# A nanobody series against a bacterial DUF5679 protein

## The starting design and its site

The starting design was a 121-residue nanobody (VHH) that sat with all three CDR loops against a bacterial DUF5679 domain-containing protein.

Target sequence: MAILNFPEFTRDSDEFWAAIPMQYREQILSNVFCSRCREAVEIVDYSDAIIKGDLLLKGKCATCGHDVARLVEGS

Starting design: QVQLVETGGGLVQPGGSLRLSCTASGFTVGLADLHWVRQAPGKGLEWLSGINSFTDDTFYADSVKGRFTISRDNAKNTLYLQMNSLQPDDTAVYFCAKERLGITGSAEYYWGQGTQVTVSS

The predicted pose of the binder on its target:
């Protein structure tokens, strides 16, 4: 089984993210679950990447700094 | 098509153990946010446990912490719930669920059909 390295698609993921209307981007960024806070939190200091056509956001919980991630499915 | 199939339920005596399995198709378990939820007779849904596949964080409701363990096997595309020290009030239909967040920021959930767990003497 071959596994592709998705970090090489960072430019395409930035375009994917930027194409989402700002109001929806705001909803996505506030709909990230933090296991330490045990609730939905805002993600900060995040990066984006494409994984199998979907957008992965990885960053930090704005409240406690714990690592959090959110997959946004394009279809 | 996203599908989830729960197995491993059954009848067990108080104090016993069961391992539930949730076999997924239409998505990769290792790339998803997944949860276990149960519904006791005549009651609403109770969230039990979740796993974030990108951070490997696991988390549990207080009612099951220390007794239940969520895990996954990416090679088998399967999520597990190990349940120990079972008591009669753990009797319920157990479901696994996949969370999907679309580009509008709206969340959807996909559920399996559930597997019955009965804890009785």
């Amino acid at each position: 089984m071959a596994i592709l390295n998705f970090p090489e698609f960072t430019r395409d993921s930035d375009e994917f993210w930027a194409a989402i209307p700002m109001q929806y981007r705001e909803q996505i960024l506030s709909n990230v679950f933090c296991s330490r806070c045990r609730e939905a939190v805002e993600i900060v200091d995040y990066s984006d990447a494409i994984i199998k056509g979907d957008l992965l956001l990885k960053g930090k919980c704005a409240t406690c700094g714990h690592d959090v991630a959110r997959l946004v499915e394009g279809s | 098509q996203v599908q989830l199939v729960e197995t491993g339920g059954g009848l067990v005596q108080p104090g016993g153990s069961l391992r539930l399995s949730c076999t997924a198709s239409g998505f990769t378990v290792g790339l998803a946010d997944l949860h276990w939820v149960r519904q006791a007779p005549g009651k609403g849904l109770e969230w039990l446990s979740g796993i974030n596949s990108f951070t490997d964080d696991t988390f549990y409701a207080d009612s099951v912490k220390g007794r239940f363990t969520i895990s996954r096997d990416n090679a088998k595309n399967t999520l597990y719930l190990q349940m120990n020290s079972l008591q009669p009030d753990d009797t319920a239909v157990y479901f696994c669920a996949k969370e999907r967040l679309g580009i509008t920021g709206s969340a959807e959930y996909y559920w399996g059909q559930g597997t019955q767990v009965t804890v009785s003497s």

All structures and outcomes here came from a structural model, so they are plausible predictions that no experiment has checked. Residues are numbered sequentially along each chain, not by an antibody scheme.

At the center of the site, target Arg70 formed salt bridges with binder Asp33 and Glu99, while binder Lys98 paired with target Glu73. CDR3 ran along this stretch and reached a hydrophobic patch, placing its Ile103 on target Phe16 and Ile20 and its Thr104 on target Tyr24. CDR2 lay against the target's strands, with its Phe54 on target Leu56 and Leu71 and its Phe59 on target Phe33 and Ser35. CDR1 met target Ile51 and Lys52, and framework Asp62 paired with target Arg38.

Each design below carried one mutation and was compared with its parent, the best design up to that point.

## CDR1 and the first half of CDR3

L31E, in CDR1, left predicted affinity about where it was. The leucine had rested against target Ile51 and Lys52, whereas glutamate gave up Ile51 and added a salt bridge to Lys52. The new charge pair may have just offset the lost hydrophobic contact, and the parent was kept.

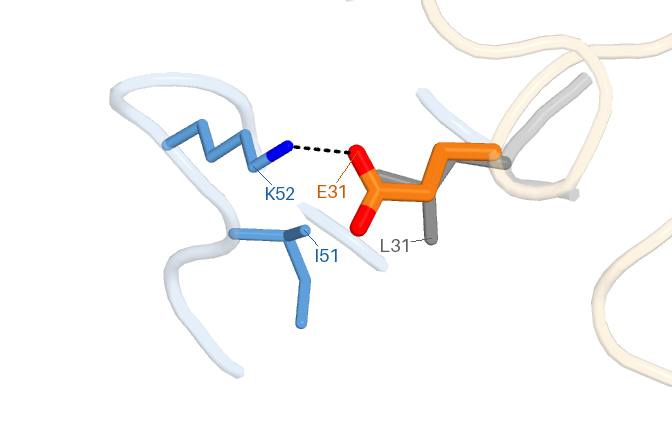
L31E beside target Ile51 and Lys52, with the old side chain in gray, the new one in orange and target residues in blue. In every panel, a dashed line is a polar contact in that particular model; the description keeps to bonds found in a majority of the models.

L101Y, in CDR3, came out behind in the prediction. Leu101 had lain against target Ile28 and Arg70 while its backbone hydrogen-bonded to that of target Glu73. The tyrosine design could not be placed reliably, so its contacts are unknown, but a large, rigid ring may not fit where the two backbones run so close.

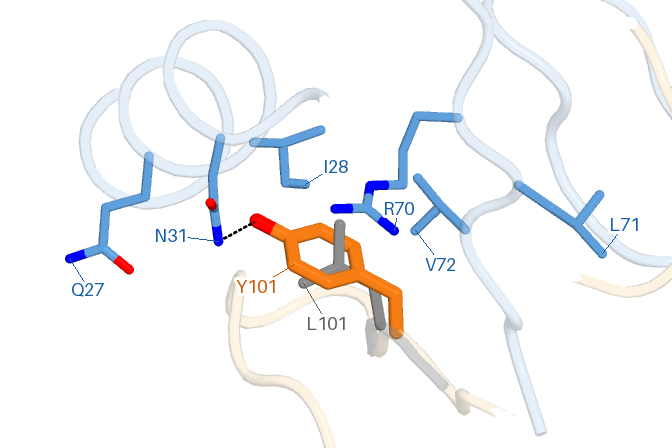
L101Y among target Ile28, Asn31 and Arg70.

With R100L, computed binding went down sharply. Arg100 had leaned on target Glu73 and donated a hydrogen bond to the backbone of target Ser75. Leucine's side chain can neither make that bond nor complement the nearby negative charge, a likely reason for the loss, although the mutant's pose was uncertain.

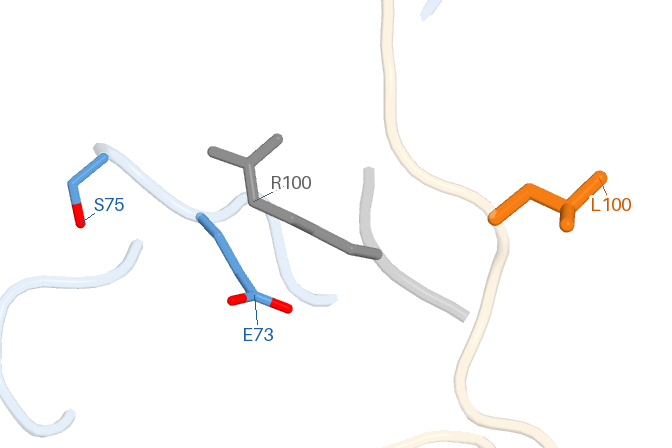
R100L laid onto the parent's pose, with target Glu73 and Ser75.

The calculation disfavored E99Y. This mutation removed one of the two binder carboxylates paired with target Arg70, and no dependable complex emerged. An aromatic ring can stack on arginine, but here that was apparently no substitute for a salt bridge.

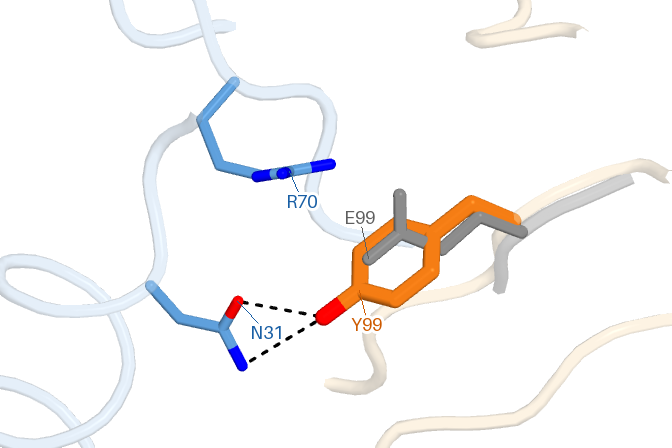
E99Y with target Asn31 and Arg70.

## The CDR3 tip, the Arg70 center and the CDR1 edge

I103V made no appreciable difference to computed binding and was not carried forward. Valine covered target Phe16 and Ile20 just as isoleucine had. Both side chains are hydrophobic and branched at the beta carbon, and the patch seemed indifferent to the loss of one carbon.

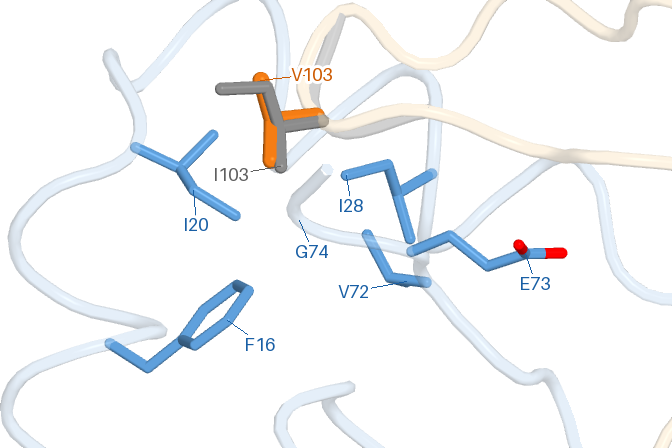
I103V with target Phe16, Ile20 and their neighbors.

Predicted affinity fell with G102Y. Gly102 had only grazed target Ile28, Val72 and Glu73, and the model found no convincing placement for the tyrosine design. A glycine with few contacts can still matter, because it permits close approach and backbone angles that other residues resist.

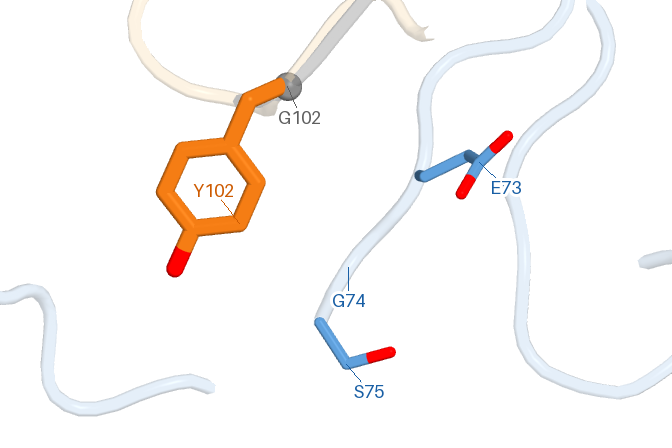
G102Y near target Glu73, Gly74 and Ser75.

E99M came out far behind the parent in the prediction. Methionine is roughly as long as glutamate but uncharged, so it could not preserve the salt bridge to target Arg70, and the binding mode was left unresolved. Together with E99Y, this suggested that charge mattered more than filling the space.

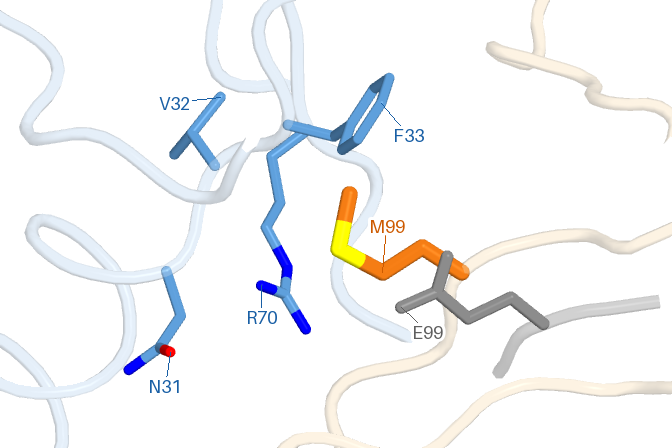
E99M alongside target Asn31, Phe33 and Arg70.

Back in CDR1, L31Y was about level with the parent in the calculation. Tyrosine lay on target Ile51 and Lys52, the same pair that leucine had touched. With aliphatic, acidic and aromatic residues all faring alike, this position looked permissive, and leucine stayed.

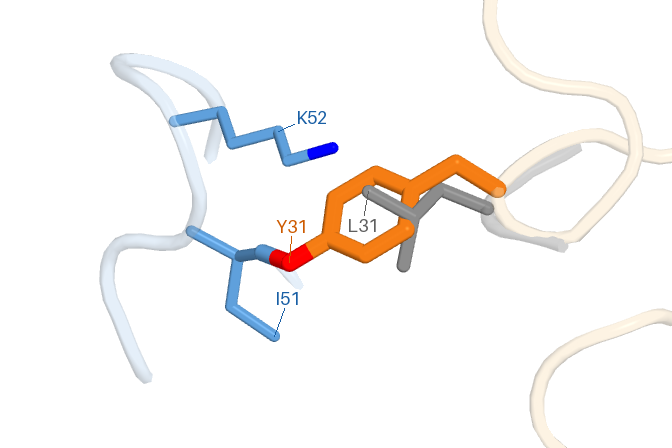
L31Y next to target Ile51 and Lys52.

I103W lowered predicted affinity. Isoleucine's fit against target Phe16 and Ile20 gave way to a complex that the model could not settle. Since valine had been tolerated, the patch probably had room for a compact hydrophobic group but not for an indole ring.

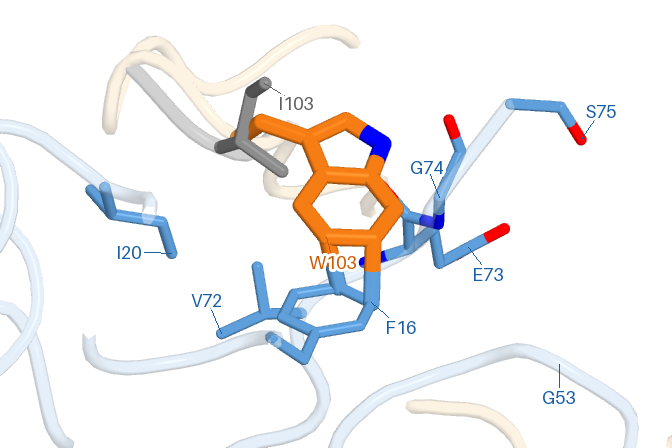
I103W with target Phe16, Ile20 and the stretch from Val72 to Ser75.

G102V was disfavored by the calculation. In place of glycine's glancing contacts with target Ile28, Val72 and Glu73, there was no trustworthy pose to inspect. Valine is much smaller than tyrosine, so even a modest side chain may crowd this spot or strain the loop.

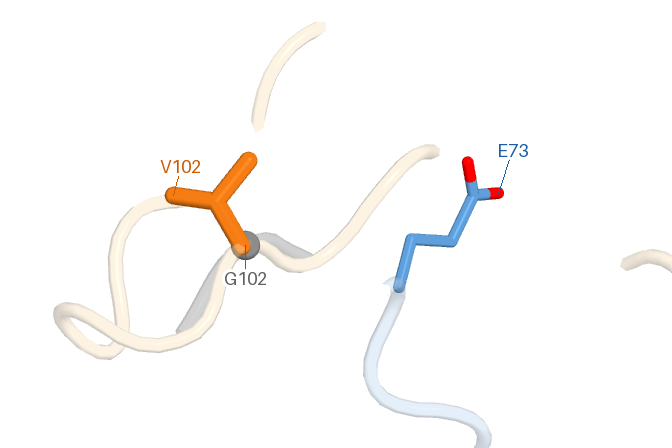
G102V beside target Glu73.

S106P, later in CDR3, sent computed binding steeply down. Ser106 had made no lasting contact with the target and the mutant's placement was doubtful, so contacts do not explain the result. Proline restricts the backbone and removes its amide hydrogen, which could have distorted the loop.

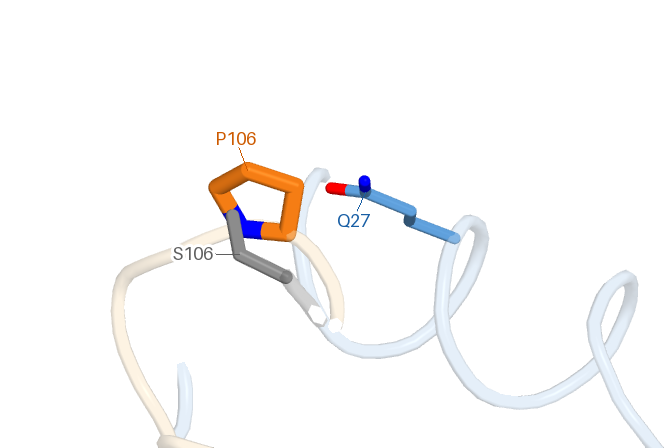
S106P near target Gln27.

Predicted affinity decreased with I103P. Proline still reached target Ile20 but lost the contact with target Phe16 that both isoleucine and valine had made. Covering only part of the patch, perhaps with added backbone strain, was the likely cost. The starting design remained the parent.

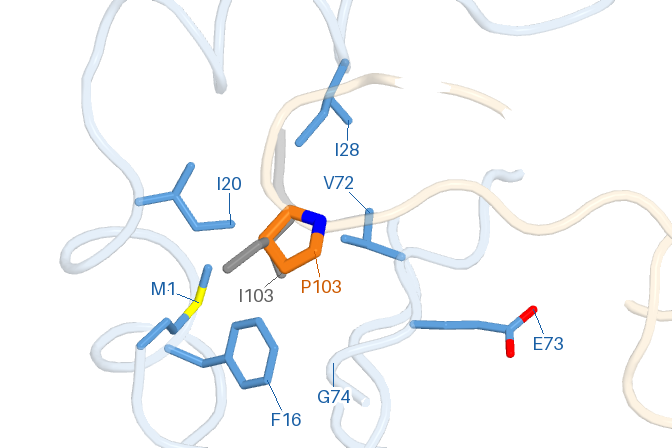
I103P with target Phe16, Ile20 and surrounding residues.

## The CDR3 flanks and the Lys52 edge

A107T, in CDR3, came out ahead in the prediction, and this design became the parent. Alanine had only brushed target Asn31, whereas threonine, which carries a hydroxyl, hydrogen-bonded to it. Binder Arg100 also gained a hydrogen bond to the backbone of target Glu73. Giving the asparagine's amide a polar partner may have helped seat the loop as a whole.

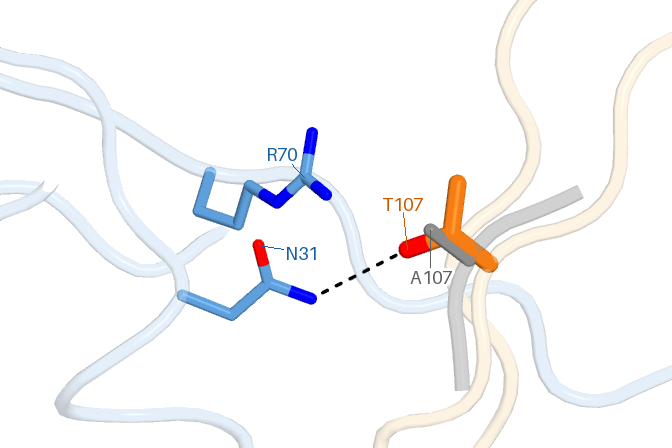
A107T with target Asn31 and Arg70.

On the Thr107 parent, R100A made computed binding go down. Arginine had lain against target Glu73 and bonded to the backbone at both Glu73 and Ser75, while alanine scarcely reached Glu73. Binder Thr55 also lost its contact with target Ala69. As with leucine, the missing hydrogen bonds and positive charge offered a plausible explanation.

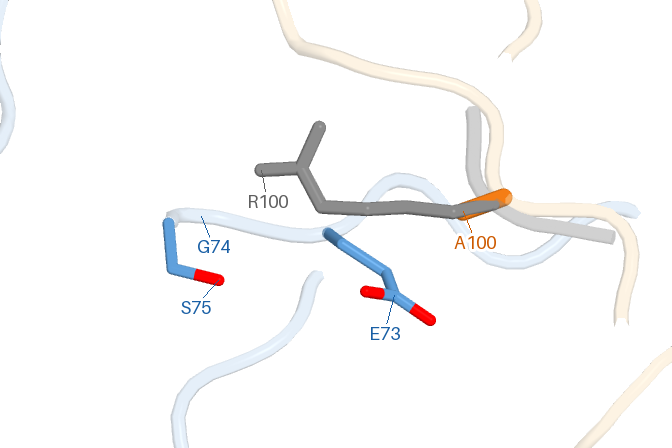
R100A beside target Glu73, Gly74 and Ser75.

E99M, repeated on this parent, again caused a large fall in predicted affinity. The salt bridge to target Arg70 was removed, and once more no reliable pose resulted. The hydrogen bond from binder Thr107 evidently did not make the charge pair dispensable.

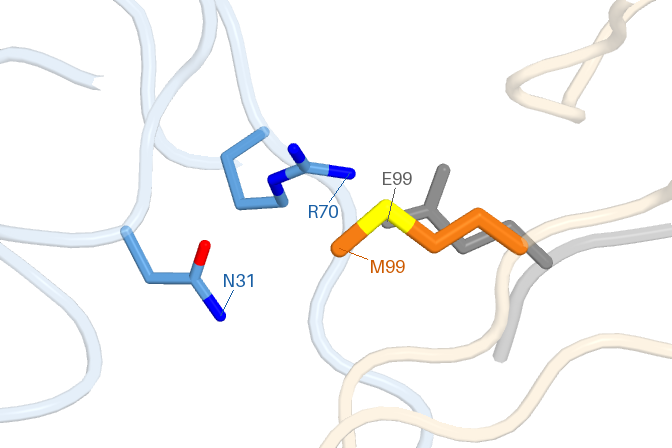
E99M with target Asn31 and Arg70.

In CDR1, T28S left computed binding essentially unchanged, and threonine was retained. Thr28 had hydrogen-bonded to target Lys52 in the starting design, but in this parent it only skimmed that residue, as did serine. The methyl group that distinguishes the two seemed to contribute little.

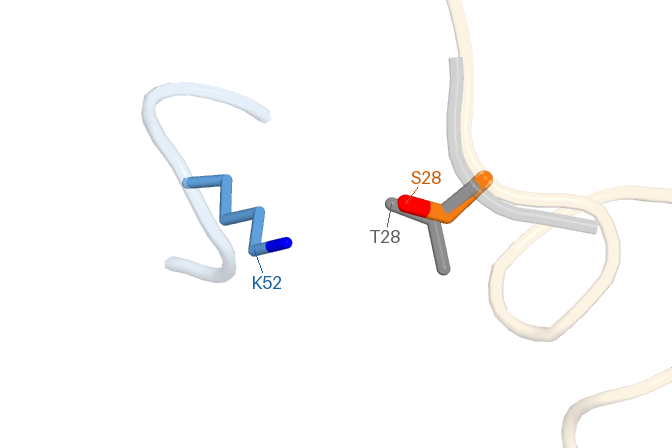
T28S near target Lys52.

## CDR2 and CDR3 along the target's strands

Predicted affinity rose with T55I, in CDR2, which joined A107T in the parent. Threonine had rested on target Val68 and Ala69, and isoleucine kept both contacts while extending to target Asp67. Elsewhere, binder Glu99 gained packing against target Arg70, and binder Asp57 lost its packing against target Ser35. A larger, wholly nonpolar side chain probably suited the valine and alanine surface better.

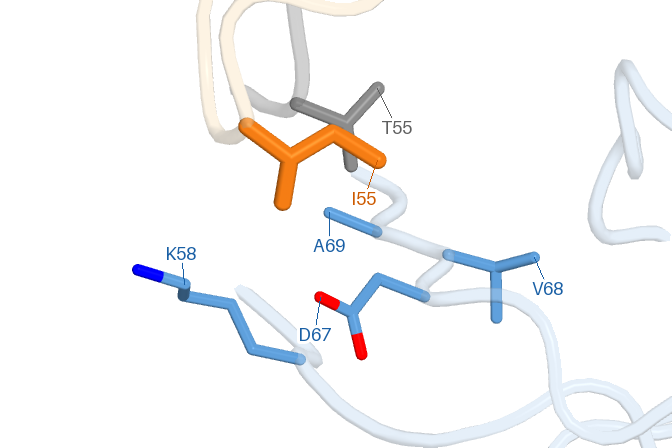
T55I among target Lys58, Asp67, Val68 and Ala69.

S106V was neither favored nor disfavored by the calculation, so serine stayed. Neither residue held a steady contact with the target. This tolerance suggested that the earlier proline result arose from backbone constraints rather than from losing the serine hydroxyl.

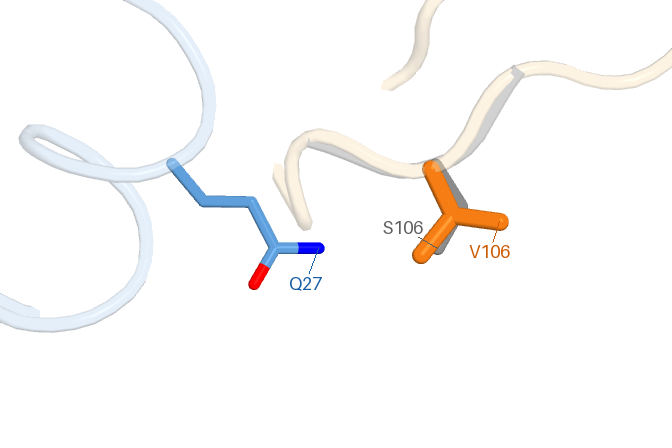
S106V near target Gln27.

With L101V, predicted affinity increased greatly, and the mutation was kept. In this parent, leucine had touched target Asn31 and Arg70. Valine gave up Asn31 but retained Arg70 and the backbone hydrogen bond to target Glu73. Target Arg70 also lost its packing with binder Glu99 and a hydrogen bond from binder Thr107, so the contacts alone do not explain the gain. Given the tyrosine result, space may have been tight here, and a short beta-branched residue may also favor the extended backbone that pairs with the target.

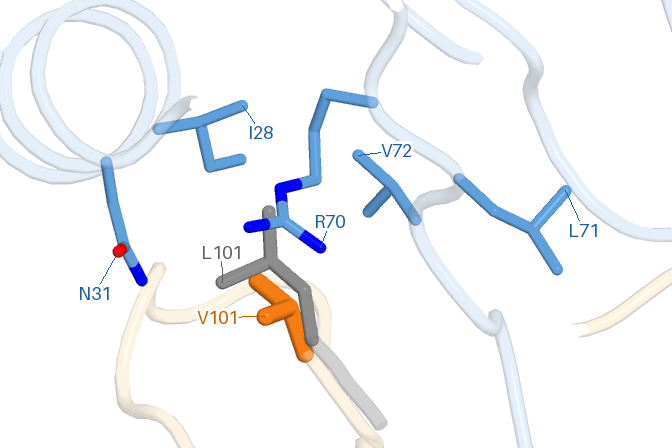
L101V among target Ile28, Asn31 and Arg70.

## The whole interface

The best design overall combined T55I, L101V and A107T. It came out far ahead of the starting design in the prediction, and its interface was modelled with confidence.

Final design: QVQLVETGGGLVQPGGSLRLSCTASGFTVGLADLHWVRQAPGKGLEWLSGINSFIDDTFYADSVKGRFTISRDNAKNTLYLQMNSLQPDDTAVYFCAKERVGITGSTEYYWGQGTQVTVSS

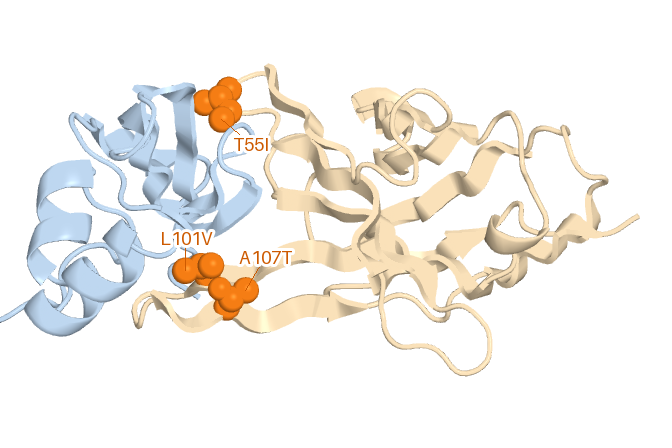
The final complex, with the target in pale blue, the binder in pale orange and the side chains changed by T55I, L101V and A107T as orange spheres.

The predictions favored a binder that matched the charges of target Arg70 and Glu73. Binder Glu99 needed its acidic side chain and Arg100 its basic, hydrogen-bonding one, since every neutral replacement tried at either position was disfavored. The salt bridges from binder Asp33, Asp62 and Lys98 and the aromatic contacts of binder Phe54 and Phe59 persisted in the final model, but were never tested by mutation.

Around that center, the calculation preferred closely fitted side chains: valine at binder position 101 against target Arg70, glycine at 102, and isoleucine or valine at 103 on target Phe16 and Ile20. It also favored nonpolar isoleucine at binder position 55, which in the final model rested on target Val68 alone, and threonine at 107 as a hydrogen-bond partner for target Asn31. Binder positions 28 and 31 accepted the alternatives tried without gain. The predictions argued against removing the charge at 99 or 100, adding a side chain at 102, placing large aromatics at 101 or 103, and putting proline at 103 or 106.